Interviewer: What surface does this minibinder cover on its target, the NadR/Ttd14 AAA domain-containing protein from Actinomycetota?

The target: MSVPKTPAAPVQVISLIGGECSGKSTLATELAATLDGVFVVEQLRLFVDEHGRTPAEQEQAGIFKAQVAAEALAEQTARSAGKSWVIGDPAALMTAIYSIAYFDDRSLLDEAVEHQFRYALTIWCDIDLPWQADGDQRDGPHERERVHRVIADVVASEHLDVLKVQGSVNERVDQVVAALGSASRS

The starting binder: QETLEELIDAVLDVALEPIEEFIEDVVRDLDGKSGEDIKAEVSTFLFLMVPSVKENIETIIQAAQ

Predicted starting complex, target first:
Amino acid sequence: MSVPKTPAAPVQVISLIGGECSGKSTLATELAATLDGVFVVEQLRLFVDEHGRTPAEQEQAGIFKAQVAAEALAEQTARSAGKSWVIGDPAALMTAIYSIAYFDDRSLLDEAVEHQFRYALTIWCDIDLPWQADGDQRDGPHERERVHRVIADVVASEHLDVLKVQGSVNERVDQVVAALGSASRS
Amino acid sequence: QETLEELIDAVLDVALEPIEEFIEDVVRDLDGKSGEDIKAEVSTFLFLMVPSVKENIETIIQAAQ
């Protein structure tokens, strides 16, 4: 028995932030396909599907922690499958953003900002796409704008390192791949 | 085969790690939270973890085939 243990390949997490109708989920799906990455199951979506409602304020902390745990599970899955990428839609930060936007509750923000340092790249999906309903929430243009403004305020005040992407889904994928490929020229 | 069992064991270990870390975090913050808030946090976290573990196990099995 001398089969050397292959060192685990580094697994990097790309996360996405953006509100409803920002094209975030479409971009995440295309990135996972392009990079052959492991997709992180969105805990808010699971919550809504199972409860038939959006979370209460006091449920937000559990969702945040579950998203962090789901990322860790996806990283292990990627490592075991020999894959280098995990695509997190959304970043765990979005739970803190929603807590601010809907509950005026900043209690998750410090932990969420600290968690941002674990991501290799955070992609900020711009709201330049036409508004359209995306999922069970019908927040409309005003809610979409409010969430985006909270994102912008947090990114600025916390000095978060994010890649803001714009345009069609294909243009957004190209922007991401270009950002990643600055270290890889094959 | 032996490699598949090792992969399954690794996934279960990872799943337990986040649950242990979560419990430690809750215990660490007990003074700062009401009992109702702790119950909501714990109930929500545990309810969500089962589907996430299932999805990851399915992905690993598919990758091994």

Designer: Mostly one helix face, running from target Q58 to T77 through small alanines, charged K65 and nonpolar L73, plus a neighbouring helix bearing Q43, L46 and F47. Structures and binding outcomes alike are computed here, not measured.

Interviewer: Call the best binder so far the parent. Is a candidate with A10V, E41R, L48F and E55P an upgrade over it?

Designer: Binder L48 nestles among target Q43, L46, F47, I63 and A66, and E41 forms a salt bridge with target K65; A10 and E55 make little contact. It's a large predicted downgrade, with no reliable placement on the target. Crowding by phenylalanine, charge reversal or a helix-breaking proline could each be responsible.

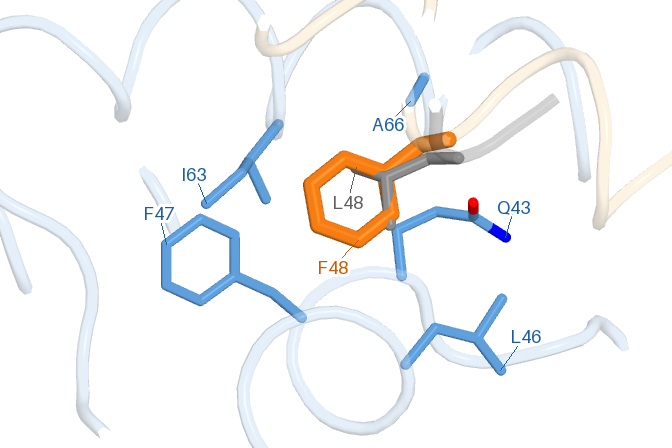
L48F among target Q43, L46, F47, I63 and A66, with the old side chain gray, the new orange and target residues blue. The close-ups each come from a single predicted structure, whose polar contacts are dashed; only those that persist from model to model count as bonds in the text.

Interviewer: Are F22R, E41D, M49Q and V53K together neutral for binding?

Designer: Binder F22 and E41 meet target K65, M49 rests on A69 and L73, and V53 grazes L73. No, they're predicted to be severely detrimental. The pose becomes uncertain, perhaps because three nonpolar side chains turn polar and the acid shortens.

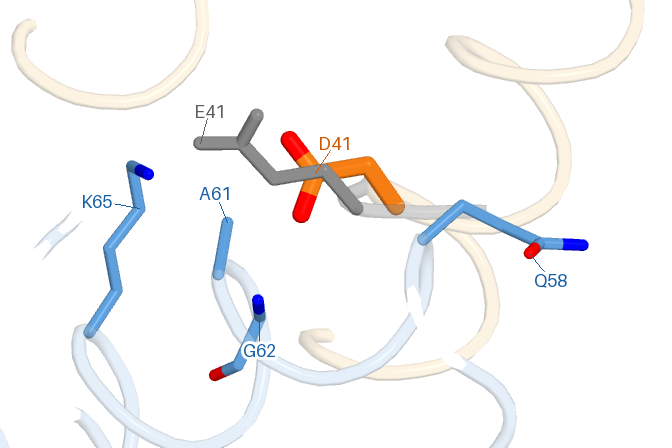
E41D beside target Q58, A61, G62 and K65.

Interviewer: Verdict on E17R?

Designer: Binder E17 has no lasting target contact. Neutral, by prediction. Arginine finds no partner either, which probably explains it.

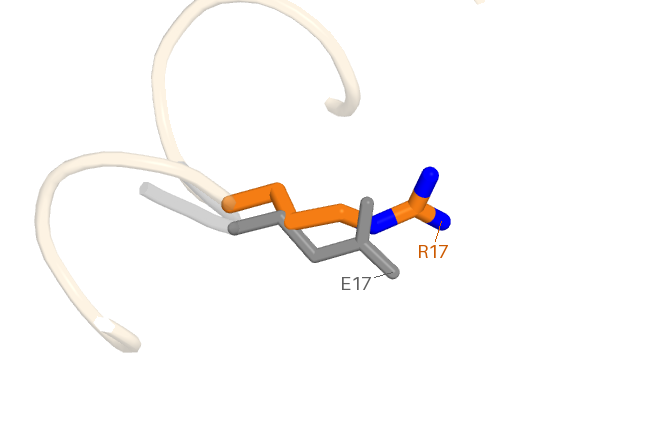
E17R, with no target residue near enough to draw.

Interviewer: Binder I60 lies against target T77. Is I60Y an upgrade?

Designer: No, a predicted sideways move. The larger ring only brushes target Q76 and S80, apparently adding no useful packing.

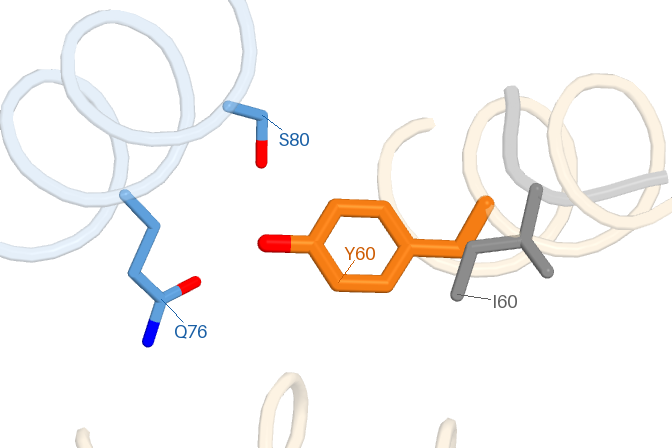
I60Y near target Q76 and S80, with the old binder overlaid on the new pose.

Interviewer: Is A15V neutral, where the alanine just reaches target L73?

Designer: Yes, neutral as modelled. Valine also only skims that leucine, and a new contact between binder A63 and target A81 brings no evident benefit.

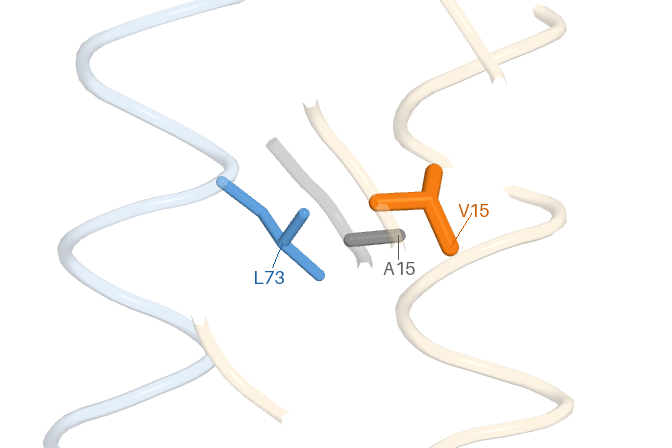
A15V beside target L73.

Interviewer: Verdict on F47L, M49R, E55Q and I60T?

Designer: Binder F47 leans on target E50 and H51, M49 on A69 and L73, and I60 on T77, while E55 grazes V41. Predicted neutral. The new glutamine settles against target V41 and binder A10 reaches target Q76, possibly offsetting looser contacts at the other edited positions.

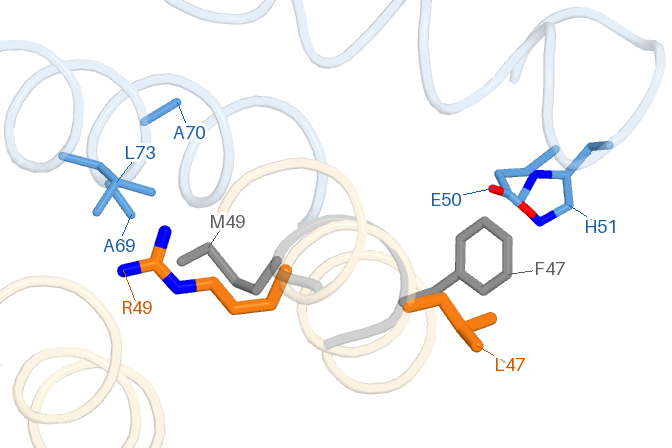
M49R and F47L with target E50, H51, A69, A70 and L73.

Interviewer: Binder N56 sits against target L73. Is N56K an upgrade?

Designer: Yes, it's a predicted upgrade, and this candidate becomes the parent. Lysine hydrogen-bonds to target T77, so reaching that hydroxyl is the likely gain.

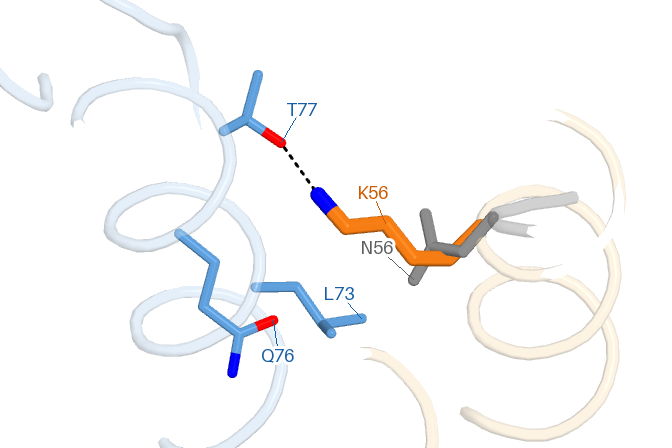
N56K near target L73, Q76 and T77, with the old binder overlaid on the new pose.

Interviewer: Is combining V14S, F22S, E41K and L48S neutral?

Designer: Binder V14 contacts target Q76, F22 and E41 engage K65, and L48 fills the hollow around target F47 and I63. No, it's computed to be strongly detrimental. No dependable pose emerges. The serines presumably remove nonpolar packing, while lysine would face another positive charge.

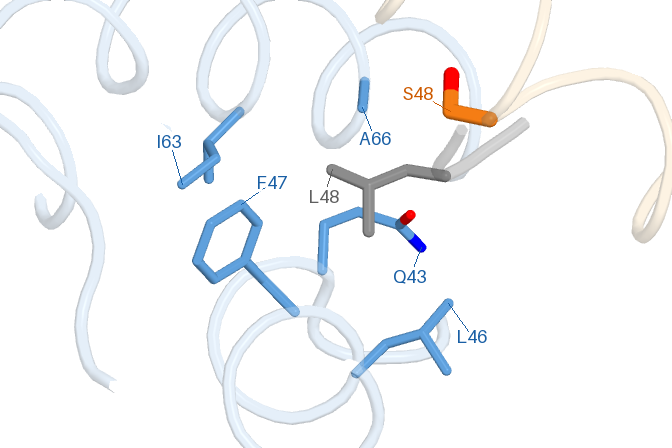
L48S overlaid on the parent's pose, among target Q43, L46, F47, I63 and A66.

Interviewer: Verdict on D13E, P18S, E41K and S52V?

Designer: Binder P18 rests on target A69 and L73, and E41 pairs with K65; D13 and S52 lightly touch target Q76 and L73, respectively. Highly detrimental, the prediction says. The placement is again unreliable, so lost packing and charge repulsion are only plausible explanations.

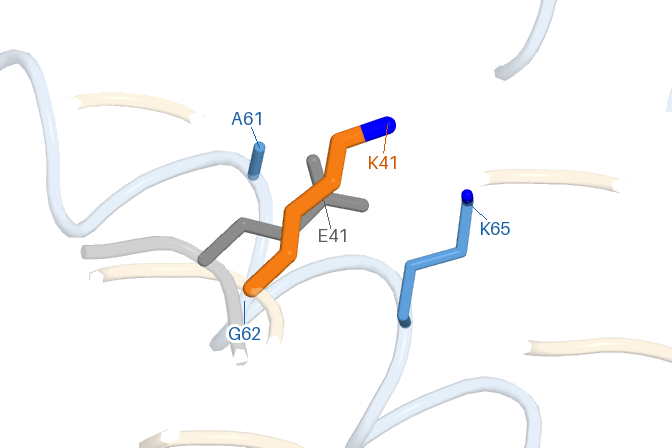
E41K overlaid on the parent's pose, beside target A61, G62 and K65.

Interviewer: Is a candidate with L7K, F47K, S52T and K56N an upgrade?

Designer: Binder L7 has no steady partner, F47 lies on target E50 and H51, S52 grazes L73, and K56 bonds to T77. Yes, a large predicted upgrade, and the new parent.

Binder K7 now meets target S80, with a backbone hydrogen bond, and K47 forms a salt bridge with target E50. Binder T52, offering both methyl and hydroxyl, fits against target V41 and A70 and hydrogen-bonds to Q43. The restored N56 touches target L73 and bonds to T77, so that bond doesn't require lysine. The binder's first helix also gains contact with target L73 and Q76, although E41 loses its salt bridge. No single edit can take the credit.

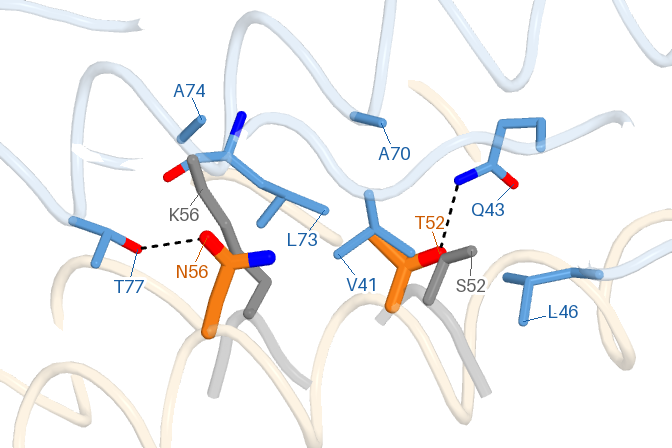
K56N and S52T near target V41, Q43, A70, L73 and T77, with the old binder overlaid on the new pose.

Interviewer: Binder D25 forms a salt bridge with target K65. Is D25Y neutral?

Designer: Yes, predicted neutral. Tyrosine lies against target A61 and K65, and binder F22 reaches target G62, so packing may compensate for the lost charge pair.

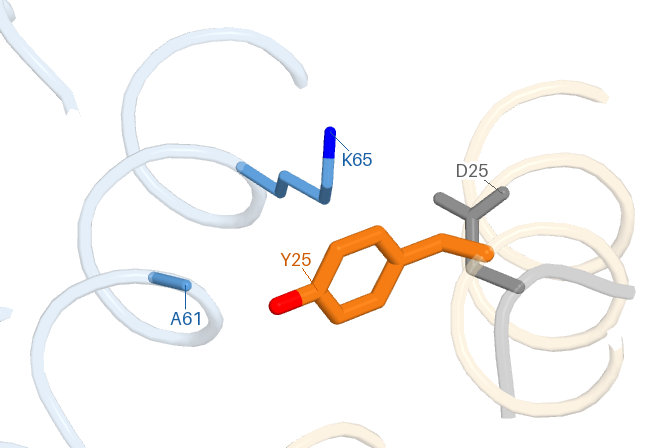
D25Y beside target A61 and K65.

Interviewer: Verdict on V26I?

Designer: Binder V26 makes no consistent target contact. Neutral, as computed. Isoleucine is chemically similar and likewise stays off the interface.

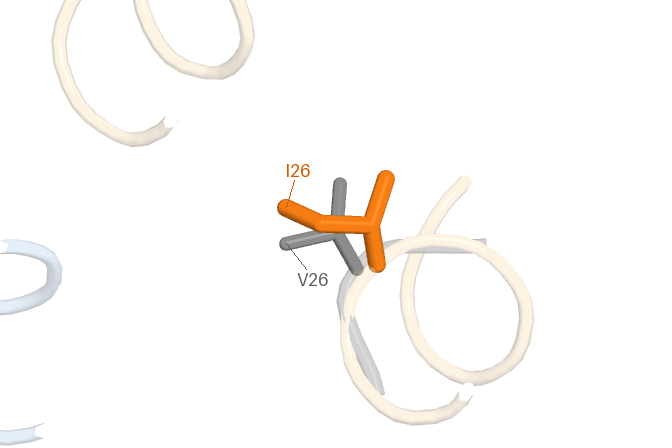
V26I, with the old binder overlaid on the new pose and no target residue near enough to draw.

Interviewer: Do V14G, A15G, I60Q and A63E make an upgrade?

Designer: Binder V14 covers target A72, L73 and Q76, A15 skims L73, I60 meets T77 and S80, and A63 meets A81. No, a predicted downgrade. Binder E63 gains a salt bridge with target K83, but Q60 keeps only T77, the glycines hardly reach the target, and binder K7, A10 and V11 lose packing. Adjacent glycines may loosen the first helix.

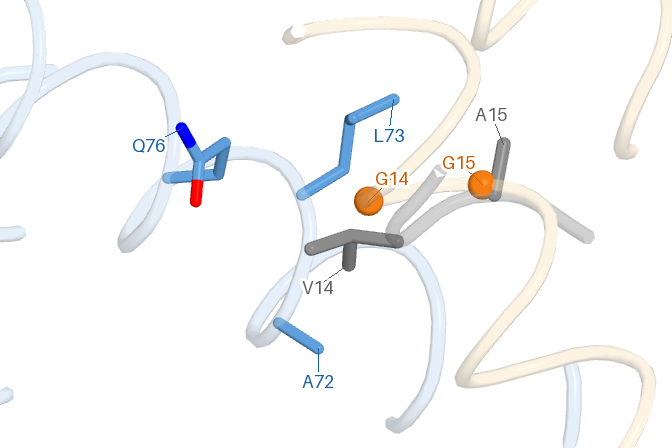
V14G and A15G facing target A72, L73 and Q76.

Interviewer: In this parent, binder P18 rests on target A69. Is P18I neutral?

Designer: No, it's predicted to be beneficial, and it's carried forward. Isoleucine spans target A69 and L73, probably covering that nonpolar patch better while suiting a helix more than proline does. Target K65 also switches its salt bridge from binder D25 to E41.

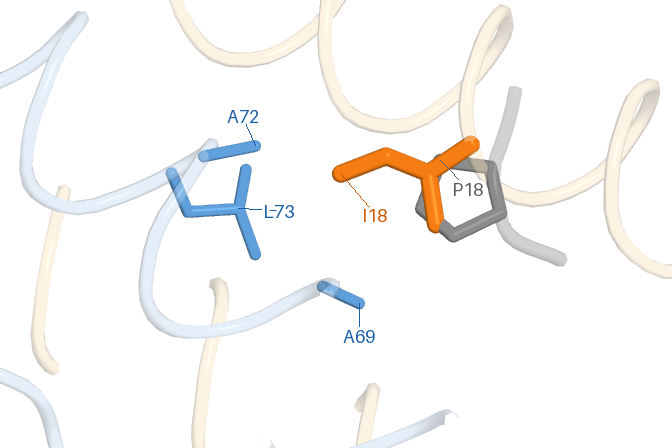
P18I beside target A69, A72 and L73.

Interviewer: Verdict on A15P, A40T, L48M and A63L?

Designer: Binder A15 and A63 graze target L73 and A81, respectively, A40 meets Q58, and L48 occupies its hollow. Severely detrimental, by prediction. All three alanine replacements gain contact, but binder M48 and T44 both lose target I63. A poorer fit there, or proline straining the helix, might outweigh those gains; the contacts alone don't settle it.

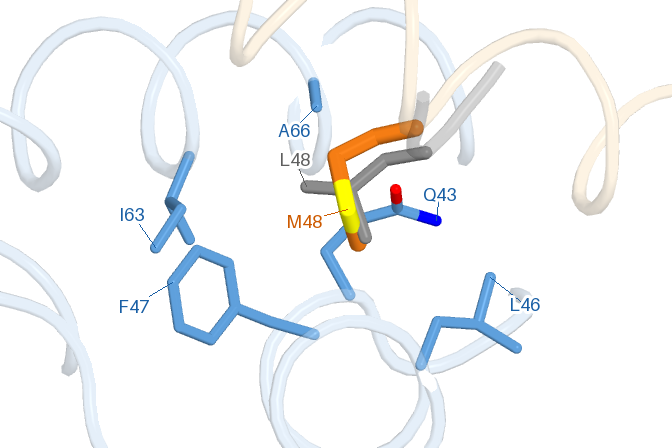
L48M among target Q43, L46, F47, I63 and A66.

Interviewer: Which design comes out best overall?

Designer: The one carrying L7K, P18I, F47K and S52T, with position 56 back to asparagine. Its interface is confidently modelled, and its predicted binding is far better than the starting binder's.

Its sequence: QETLEEKIDAVLDVALEIIEEFIEDVVRDLDGKSGEDIKAEVSTFLKLMVPTVKENIETIIQAAQ

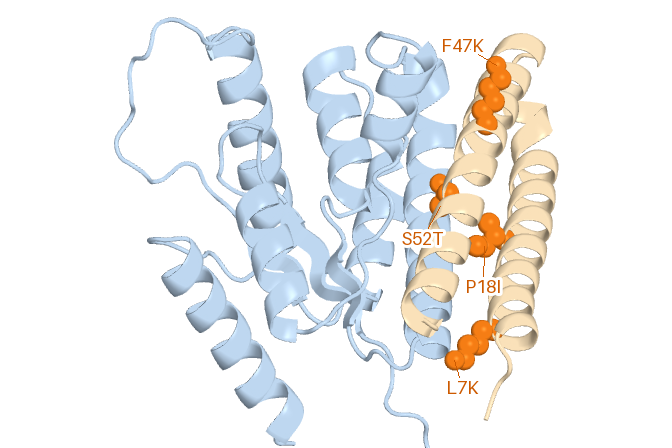
The final complex, with the target pale blue, the binder pale orange and side chains that differ from the start as orange spheres.

Interviewer: So what does this target want from a binder?

Designer: The predictions favor a nonpolar centre: binder L48 in the hollow by target L46, F47 and I63, T44 alongside, and V14, I18, F45 and M49 covering the target's stretch from A66 to L73.

Around that, they favor matched polar partners: an acid at binder 41 for target K65, lysine at 47 for E50, threonine at 52 for Q43, and a hydrogen-bonding side chain at 56 for T77, with binder K7 against target S80. Only the gains at 18 and 56 come from single edits, so the rest is less certain.

They argue against glycine or proline along the first helix's contact face, and against stripping out several nonpolar contacts for serines. Every candidate replacing binder E41 or L48 fares far worse, though always alongside other edits, so the cautious choice is to keep both.